The target was a PadR family transcriptional regulator from a Gemmatimonadota bacterium.

Target sequence: MPGITPLTYQILLALADGDGHGYGIIKEIEQRSGSTSAPSTGALYLALQRMEGEGLIQEAPARPGDDARRRYYRLSAKGRRRAEQESIHLAVLVAAARDKKLIVGGAS

Starting minibinder sequence: NPILSLLKPNRPLSKKELKRVTKNIMDGASYVYDLEIKELKEELSKTKSKKRKKEIREEIGKKKREYRKFMGELKEAQQ

Folding the sequences together gives this model.
């Protein structure tokens, strides 16, 4: 099974608590992982389009008063399941890395 | 077109579908770009550090170049 890219997972996380738009997603990735980890706007929108085509996300209704160009997205049921599966997979890998002493300050 | 290579290759897009997809991306990207530039210009007007001002101006220039290149590539994909 092909794996989820880091950017795909970050987008799924950003949408886990409700509808989001591209600028909000970029800001959340910056806050979580630093500005060097945030995608360019182009990379973000290509990823969003790919994820919509794969059925991981879907467009959500526009909100009154917002700029007409602002696009909202939400997780589909498939997207939520995929985010949950990847979160479990990453938790297992982090535990292994900690056991192998690859995480600084986190001796097991 | 490098943008087309980033789309799912096992489902070909018609010319009409490609136009729609590209327009949606352009709308979203232009909005984010406008917000990012607005925020950087606001920060530039408030900062006093010469070093930080230079960094902000460089960041604005970088985002403008990236945006123009990206939008140009998208317009080529609409042919």
């Amino acid at each position: 099974m092909p794996g989820i890219t880091p950017l795909t997972y970050q987008i799924l996380l950003a949408l886990a608590d409700g509808d989001g738009h591209g600028y909000g997603i970029i800001k959340e990735i910056e806050q979580r992982s630093g500005s060097t980890s945030a995608p360019s706007t182009g990379a973000l929108y290509l990823a969003l389009q790919r994820m919509e085509g794969e059925g991981l996300i879907q467009e959500a209704p526009a909100r009154p008063g917002d700029d007409a160009r602002r696009r909202y997205y939400r997780l589909s049921a498939k997207g939520r399941r995929r985010a949950e599966q990847e979160s479990i997979h990453l938790a297992v890998l982090v535990a292994a890395a900690r056991d192998k002493k690859l995480i600084v300050g986190g001796a097991s | 077109n490098p943008i087309l290579s980033l789309l799912k290759p096992n489902r070909p897009l018609s010319k009409k579908e490609l136009k729609r997809v590209t327009k949606n991306i352009m709308d979203g990207a232009s909005y984010v770009y406008d917000l990012e530039i607005k925020e950087l210009k606001e920060e530039l007007s408030k900062t006093k550090s010469k070093k930080r001002k230079k960094e902000i101006r460089e960041e604005i220039g970088k985002k403008k170049r990236e945006y123009r290149k990206f939008m140009g590539e998208l317009k080529e994909a609409q042919q």

All structures and binding effects described here were predicted by computation, not measured.

The first candidate combined V32M, in the binder's second helix, with F70N, in its third. V32 had packed against target Y23, T41 and Y45, and F70 against target G42 and L46. With these swaps, the complex was predicted to be less stable than with the starting design, which remained the baseline. No reliable pose emerged. Both the longer methionine and the loss of the aromatic ring were possible causes.

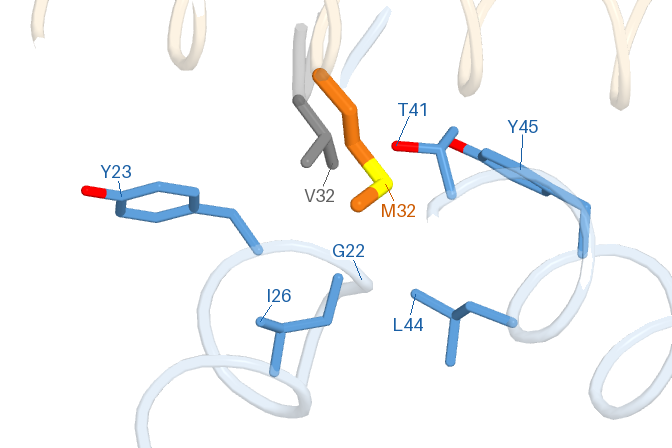
V32M beside target Y23, T41 and Y45, with the old side chain in gray, the new one in orange and target residues in blue. The close-ups each come from a single predicted structure, whose polar contacts are dashed; only those that persist from model to model count as bonds in the text.

F70Y added only a hydroxyl to the ring that lay on target G42 and L46. Predicted binding was looser, and the binder's placement became uncertain. Glycine and leucine present a largely nonpolar surface, where a hydroxyl may have lacked room or a hydrogen-bonding partner.

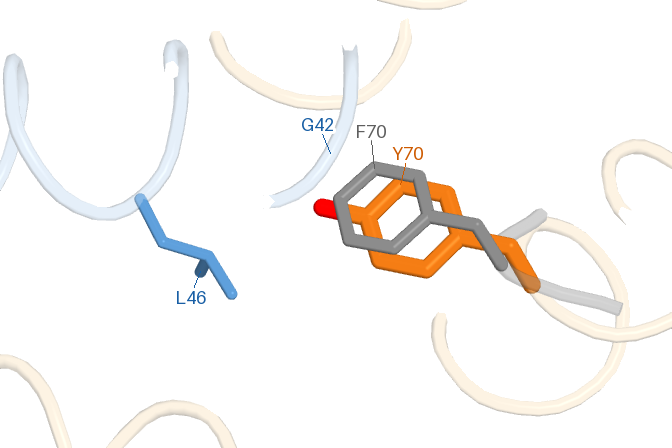
F70Y with target G42 and L46.

V32L lengthened the side chain that sat among target Y23, T41 and Y45. The binder bearing it was expected to stick less well than the baseline, and the model could not settle on a pose. Since leucine is hydrophobic like valine, the likelier difficulty was its size or shape.

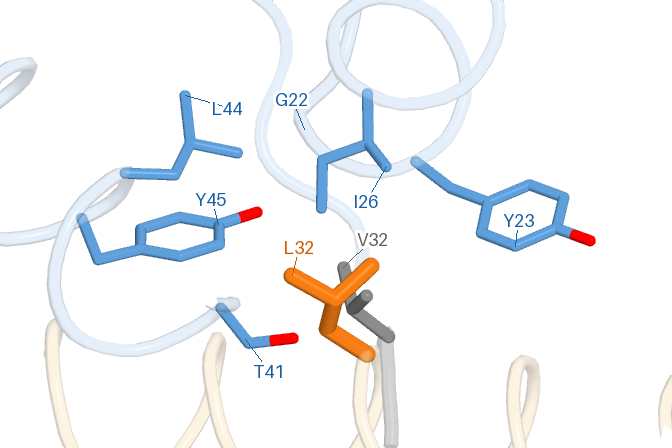
V32L laid onto the baseline's pose, near target Y23, T41 and Y45.

The next candidate paired E39Q with F70R. E39, in the second helix, had formed a hydrogen bond to target Y23 and a salt bridge with target K27, while F70 covered target G42 and L46. The modelled complex was far less stable, with no dependable arrangement of the chains. Glutamine cannot keep a salt bridge, and arginine would bring charge to a nonpolar patch, so either could have contributed.

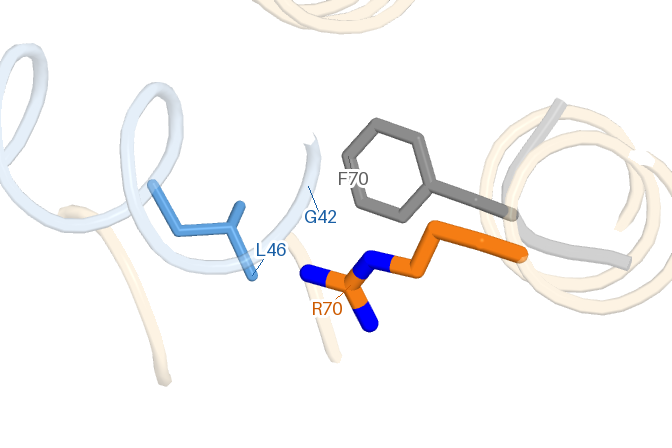
F70R laid onto the baseline's pose, near target G42 and L46.

E36L was tried with E66Q. E36, in the second helix, had packed on target Y23 and hydrogen-bonded to target T41; E66, in the third, only grazed target S40. Predicted binding was about as tight as before, and the baseline was kept. L36 gave up the hydrogen bond but packed on target Y23 and I26, Q66 still grazed S40, and binder L6 gained contact with target R50. Added nonpolar packing may have offset the lost polar bond.

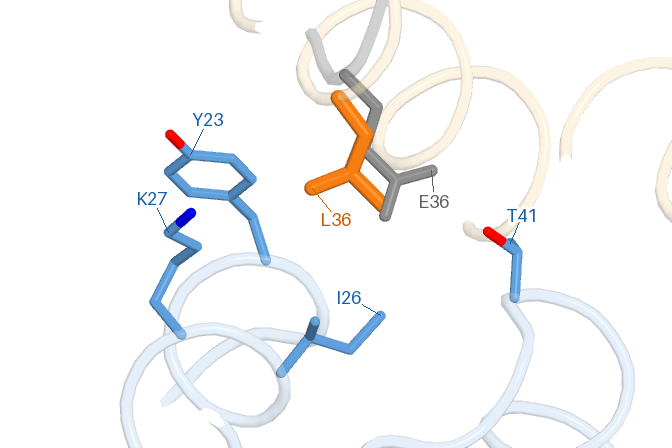
E36L with target Y23, I26, K27 and T41.

E36K and E39I replaced both glutamates near target Y23, the first bonded to target T41 and the second to target Y23 and K27. This binder was predicted to hold on far worse than the baseline, and its position was unresolved. The pair removed the acidic partner of K27 and put a positive charge nearby, which plausibly turned attraction into repulsion.

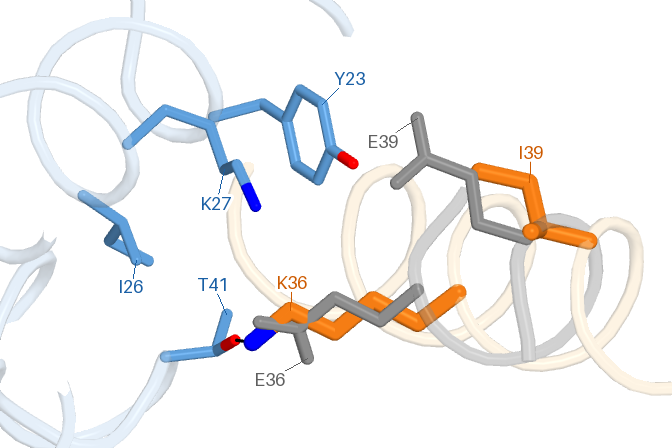
E36K and E39I with target Y23, I26, K27 and T41.

I25W changed a second-helix residue that had packed on target Q49. The complex was computed to be less stable, and no trustworthy pose was found. The broad, rigid indole may have been too bulky for the space that isoleucine occupied.

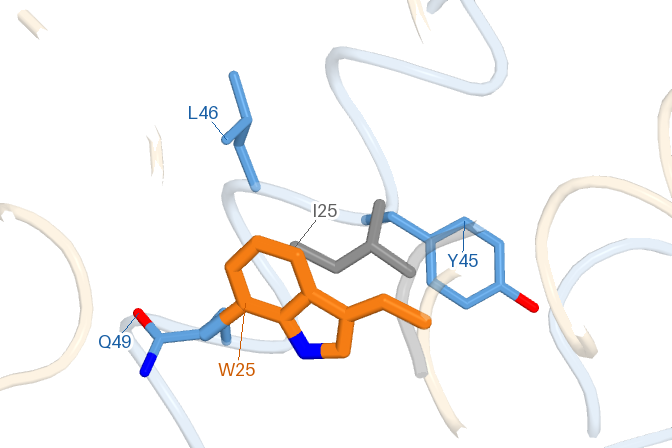
I25W with target Y45, L46 and Q49.

Y31Q replaced a second-helix tyrosine that had lain against the target's loop residues D67, R69 and R70 and hydrogen-bonded to R70. Binding was predicted to match the baseline's, and the swap was not kept. Q31 packed on the same residues without the hydrogen bond. Apparently neither the ring nor that bond was essential beside this charged loop.

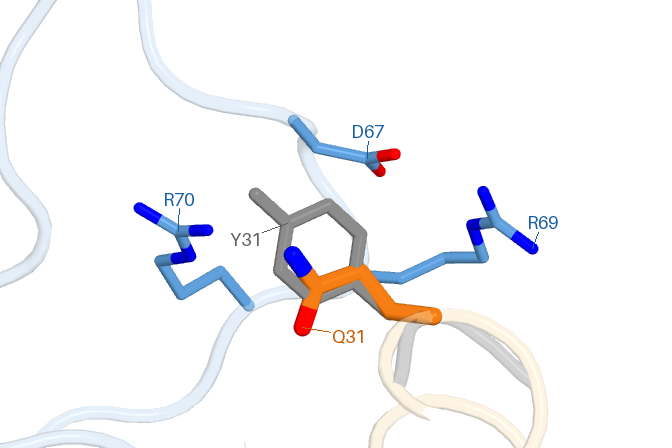
Y31Q with target D67, R69 and R70.

F70E put an acid in place of the ring over target G42 and L46. The resulting binder was expected to adhere less well and could not be placed with confidence. A carboxylate is costly to strip of water, and this patch probably offered nothing in return.

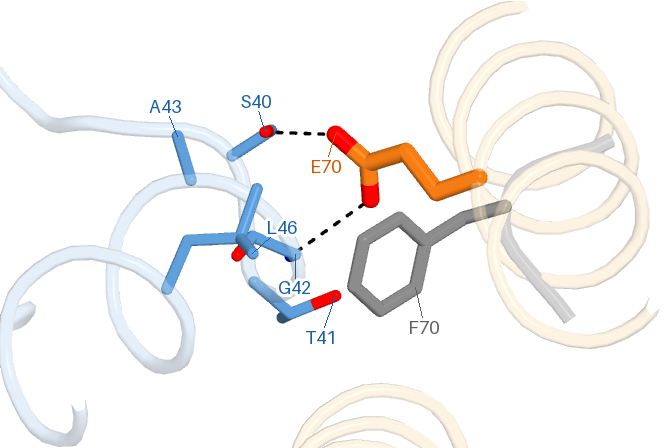
F70E with target G42, L46 and their neighbours.

F70S introduced a small, neutral side chain at the same contact with target G42 and L46. The predicted complex was less stable, its geometry uncertain. Serine could hardly be too bulky, which suggested that losing the ring's nonpolar surface was itself costly.

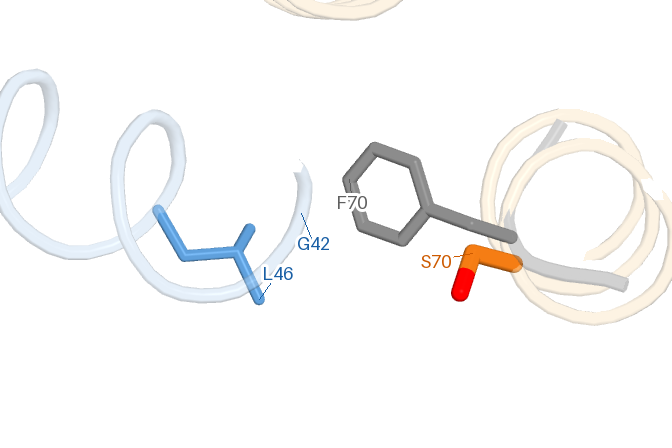
F70S laid onto the baseline's pose, near target G42 and L46.

One candidate made D27E, D34A, L35Q and E36F together along the second helix. D27 had packed on target R69 and formed a salt bridge with target R71, and D34 had formed one with R69. L35 and E36 had packed on target Y23, with E36 also bonded to target T41. Modelled binding was looser, without a credible pose. Alanine could not keep the salt bridge, nor phenylalanine the hydrogen bond, but no single swap could be blamed.

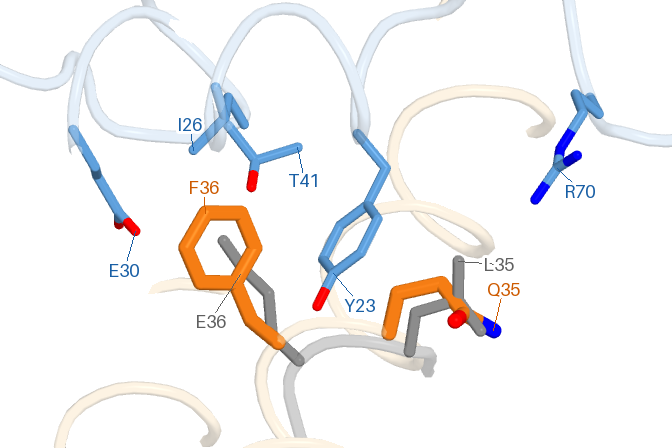
E36F and L35Q laid onto the baseline's pose, near target Y23, I26, T41 and R70.

V21Q and E36Y altered separate parts of the second helix, where V21 had touched target Q49 and E36 had met target Y23 and T41. The binder bearing both was predicted to stick far worse, and its docking was ambiguous. A ring at position 36 may have crowded Y23, although the loss of valine's compact packing could also have mattered.

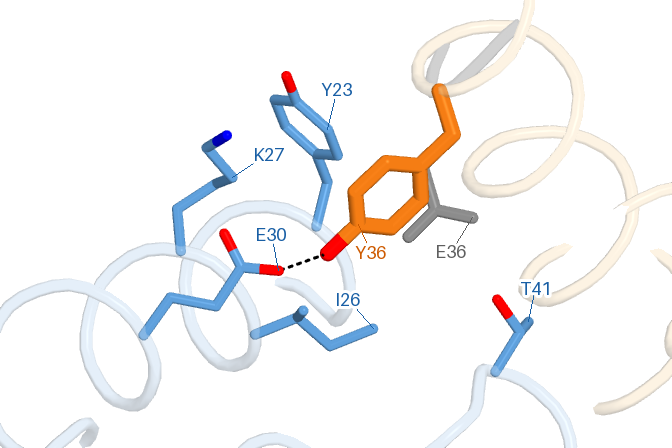
E36Y with target Y23, I26, K27 and T41.

F70Y was then combined with K8E. Binder K8, in a loop, had no steady contact with the target, whereas F70 rested on target G42 and L46. The complex was predicted to be less stable and had no well-defined pose. This resembled F70Y alone, so the charge reversal in the loop gave no evident rescue.

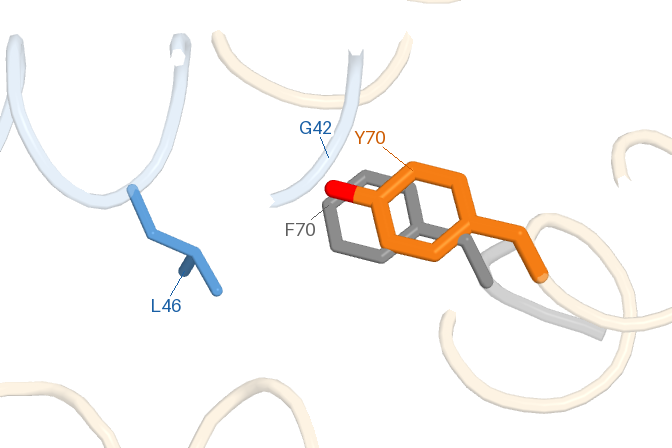
F70Y with target G42 and L46.

G28K added a side chain in the second helix where glycine had only brushed target Y45 and R69. Predicted binding was far looser, and the model found no convincing placement. The lysine would have approached the target's run of arginines, R69, R70 and R71, making charge repulsion a likely explanation.

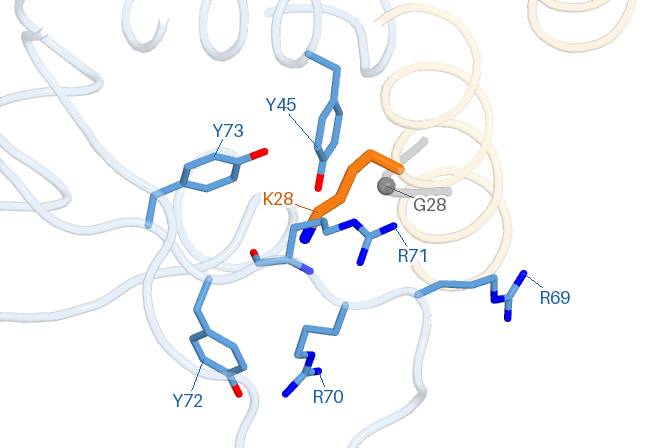
G28K laid onto the baseline's pose, near target Y45, R69, R70, R71 and Y73.

The following candidate joined G28Q to V32T. G28 had made only glancing contact with target Y45 and R69, and V32 had packed on target Y23, T41 and Y45. This binder was expected to stick far better, and it became the baseline. Q28 packed on target Y45, R71 and Y73 and hydrogen-bonded to Y73. T32 kept the packing on Y23 and T41 and added a hydrogen bond to Y45. Binder A29 also came against Y45, while binder D27 lost its salt bridge with R71.

Glutamine seemed to fill vacant space without lysine's charge, and threonine offered a hydroxyl within nearly the shape of valine. Neither swap was tried alone, so the credit belonged to the pair.

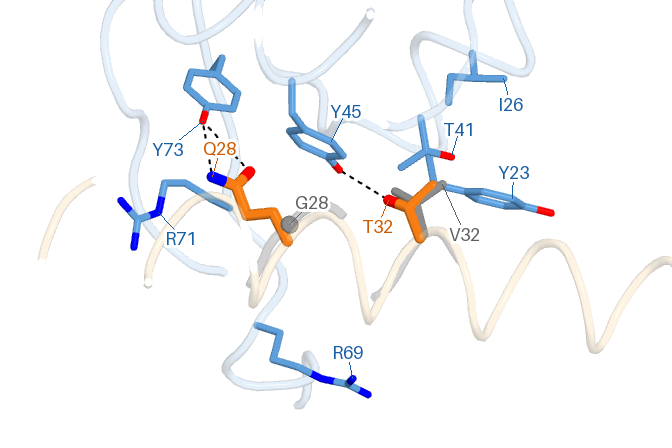
V32T and G28Q with target Y23, T41, Y45, R71 and Y73.

N24H, T32N, L35Y and E39D were made on this new baseline. N24 had hydrogen-bonded to target R71, and T32 had bonded to target Y45 while packing on Y23 and T41. L35 and E39 had both met target Y23, with E39 also paired to target K27. The computed complex was far less stable, and its pose was in doubt. Asparagine lacks threonine's branched shape and aspartate has less reach than glutamate, but these effects could not be separated from those of the added rings.

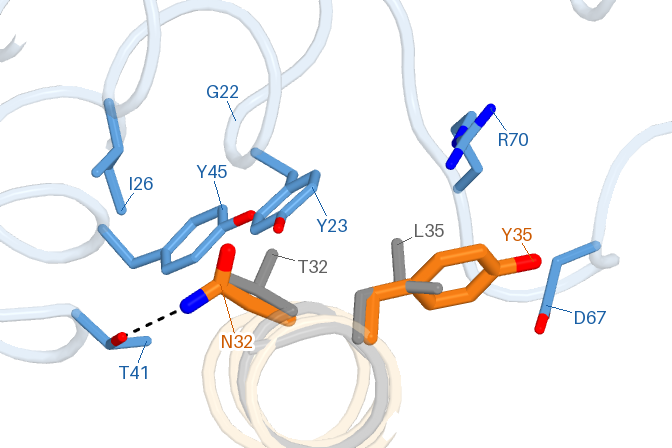
T32N and L35Y with target Y23, T41, Y45 and R70.

E36Q neutralized the side chain that packed on target Y23 and hydrogen-bonded to target T41. Binding was predicted to be tighter, and the swap was carried forward. Q36 kept both interactions, and binder Y33 gained packing on T41. The amide probably supplied the same reach and hydrogen bonding at a lower cost of shedding water than the carboxylate.

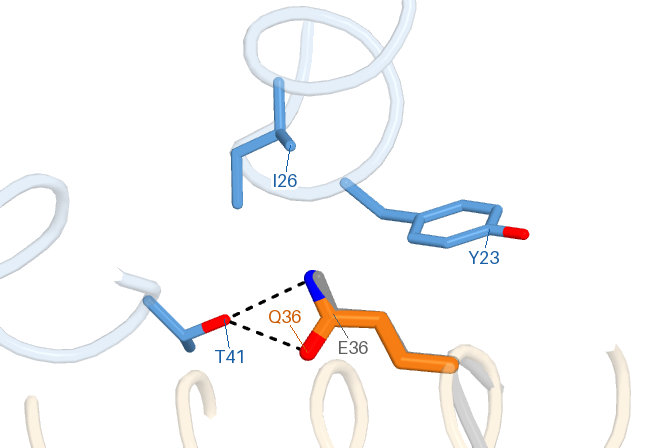
E36Q with target Y23, I26 and T41.

L6Q, K8Q, Q28D and Y67K were introduced together. L6, in the first helix, had packed on target L46, and Q28 had packed on target Y45, R71 and Y73, with a hydrogen bond to Y73. Binder K8 and Y67 had no lasting target contacts. The binder bearing these swaps was predicted to stick better, and it became the baseline.

Q6 still packed on L46, while Q8 and K67 made no steady contact. D28 packed on target Y45 and R70 and hydrogen-bonded to Y45 and the backbone of R71. Elsewhere, binder L7 traded its packing on target Q49 for a backbone hydrogen bond to it, binder N10 met target G53, and binder I25 met Y45. Binder S30 and D34 lost their hydrogen bond and salt bridge, respectively, to target R69. An acid beside the arginine-rich loop was a plausible benefit, though its share was not isolated.

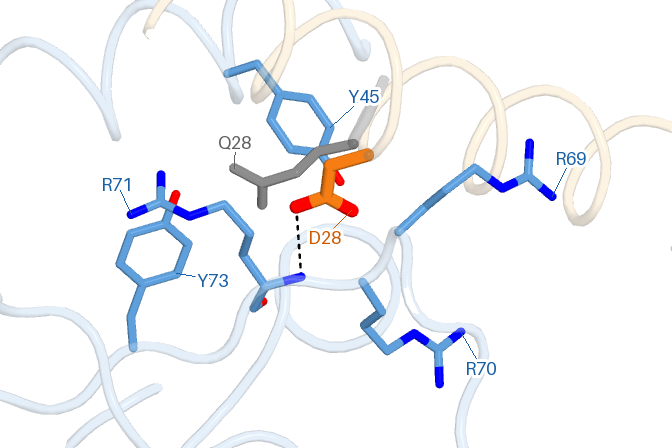
Q28D with target Y45, R69, R70, R71 and Y73.

Another candidate carried A29G, T32I, Q36N and F70S. A29, T32 and F70 had all packed on target Y45, with T32 also hydrogen-bonded to it. T32 and Q36 had contacted target Y23 and T41, and F70 had covered target G42 and L46. The complex was predicted to be far less stable, with no secure pose. F70S had already been unfavorable alone in the starting design. The other swaps may have added to the loss by removing a methyl and a hydroxyl near Y45 and shortening the reach to T41.

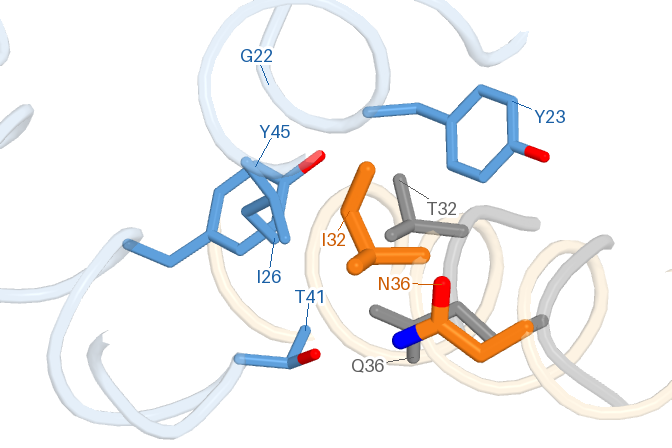
T32I and Q36N laid onto the baseline's pose, near target Y23, T41 and Y45.

The best design overall therefore carried L6Q, K8Q, G28D, V32T, E36Q and Y67K relative to the start. It was predicted to bind far better than the starting design, with a confidently modelled interface.

Final sequence: NPILSQLQPNRPLSKKELKRVTKNIMDDASYTYDLQIKELKEELSKTKSKKRKKEIREEIGKKKREKRKFMGELKEAQQ

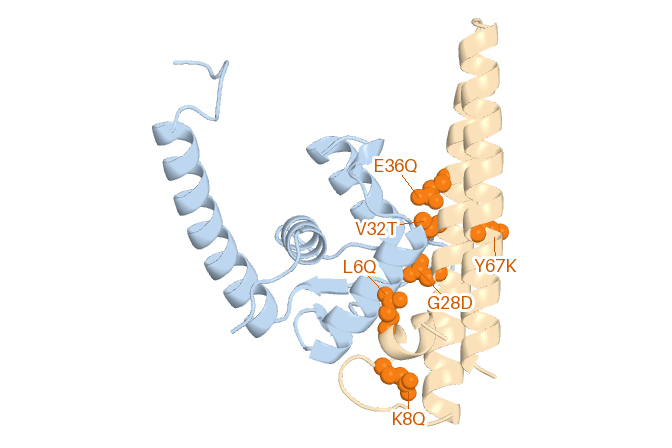
The final complex, with the target in pale blue, the binder in pale orange and side chains that differ from the start as orange spheres.

For this target, the predictions favored a binder whose second helix ran across target Y23, T41 and Y45 with closely fitted side chains. Binder position 32 suited a small, branched residue, with threonine able to hydrogen-bond to Y45, and position 36 suited a neutral glutamine reaching T41. At position 28, glutamine and aspartate both appeared in designs with better predicted binding, bonding to target tyrosines beside the arginine-rich loop. Glutamate at 39 paired with target K27 and Y23, although it was only ever replaced alongside other swaps. Nonpolar packing came from binder I25 against target Y45 and Q49, and from binder F70 over target G42, Y45 and L46. Position 31 was more permissive, accepting tyrosine or glutamine.

The predictions argued against lysine at binder position 28, longer side chains at 32, tryptophan at 25, and polar or charged replacements for F70, even tyrosine. On the weaker evidence of combined swaps, they also disfavored lysine or aromatic rings at 36 and the loss of glutamate at 39.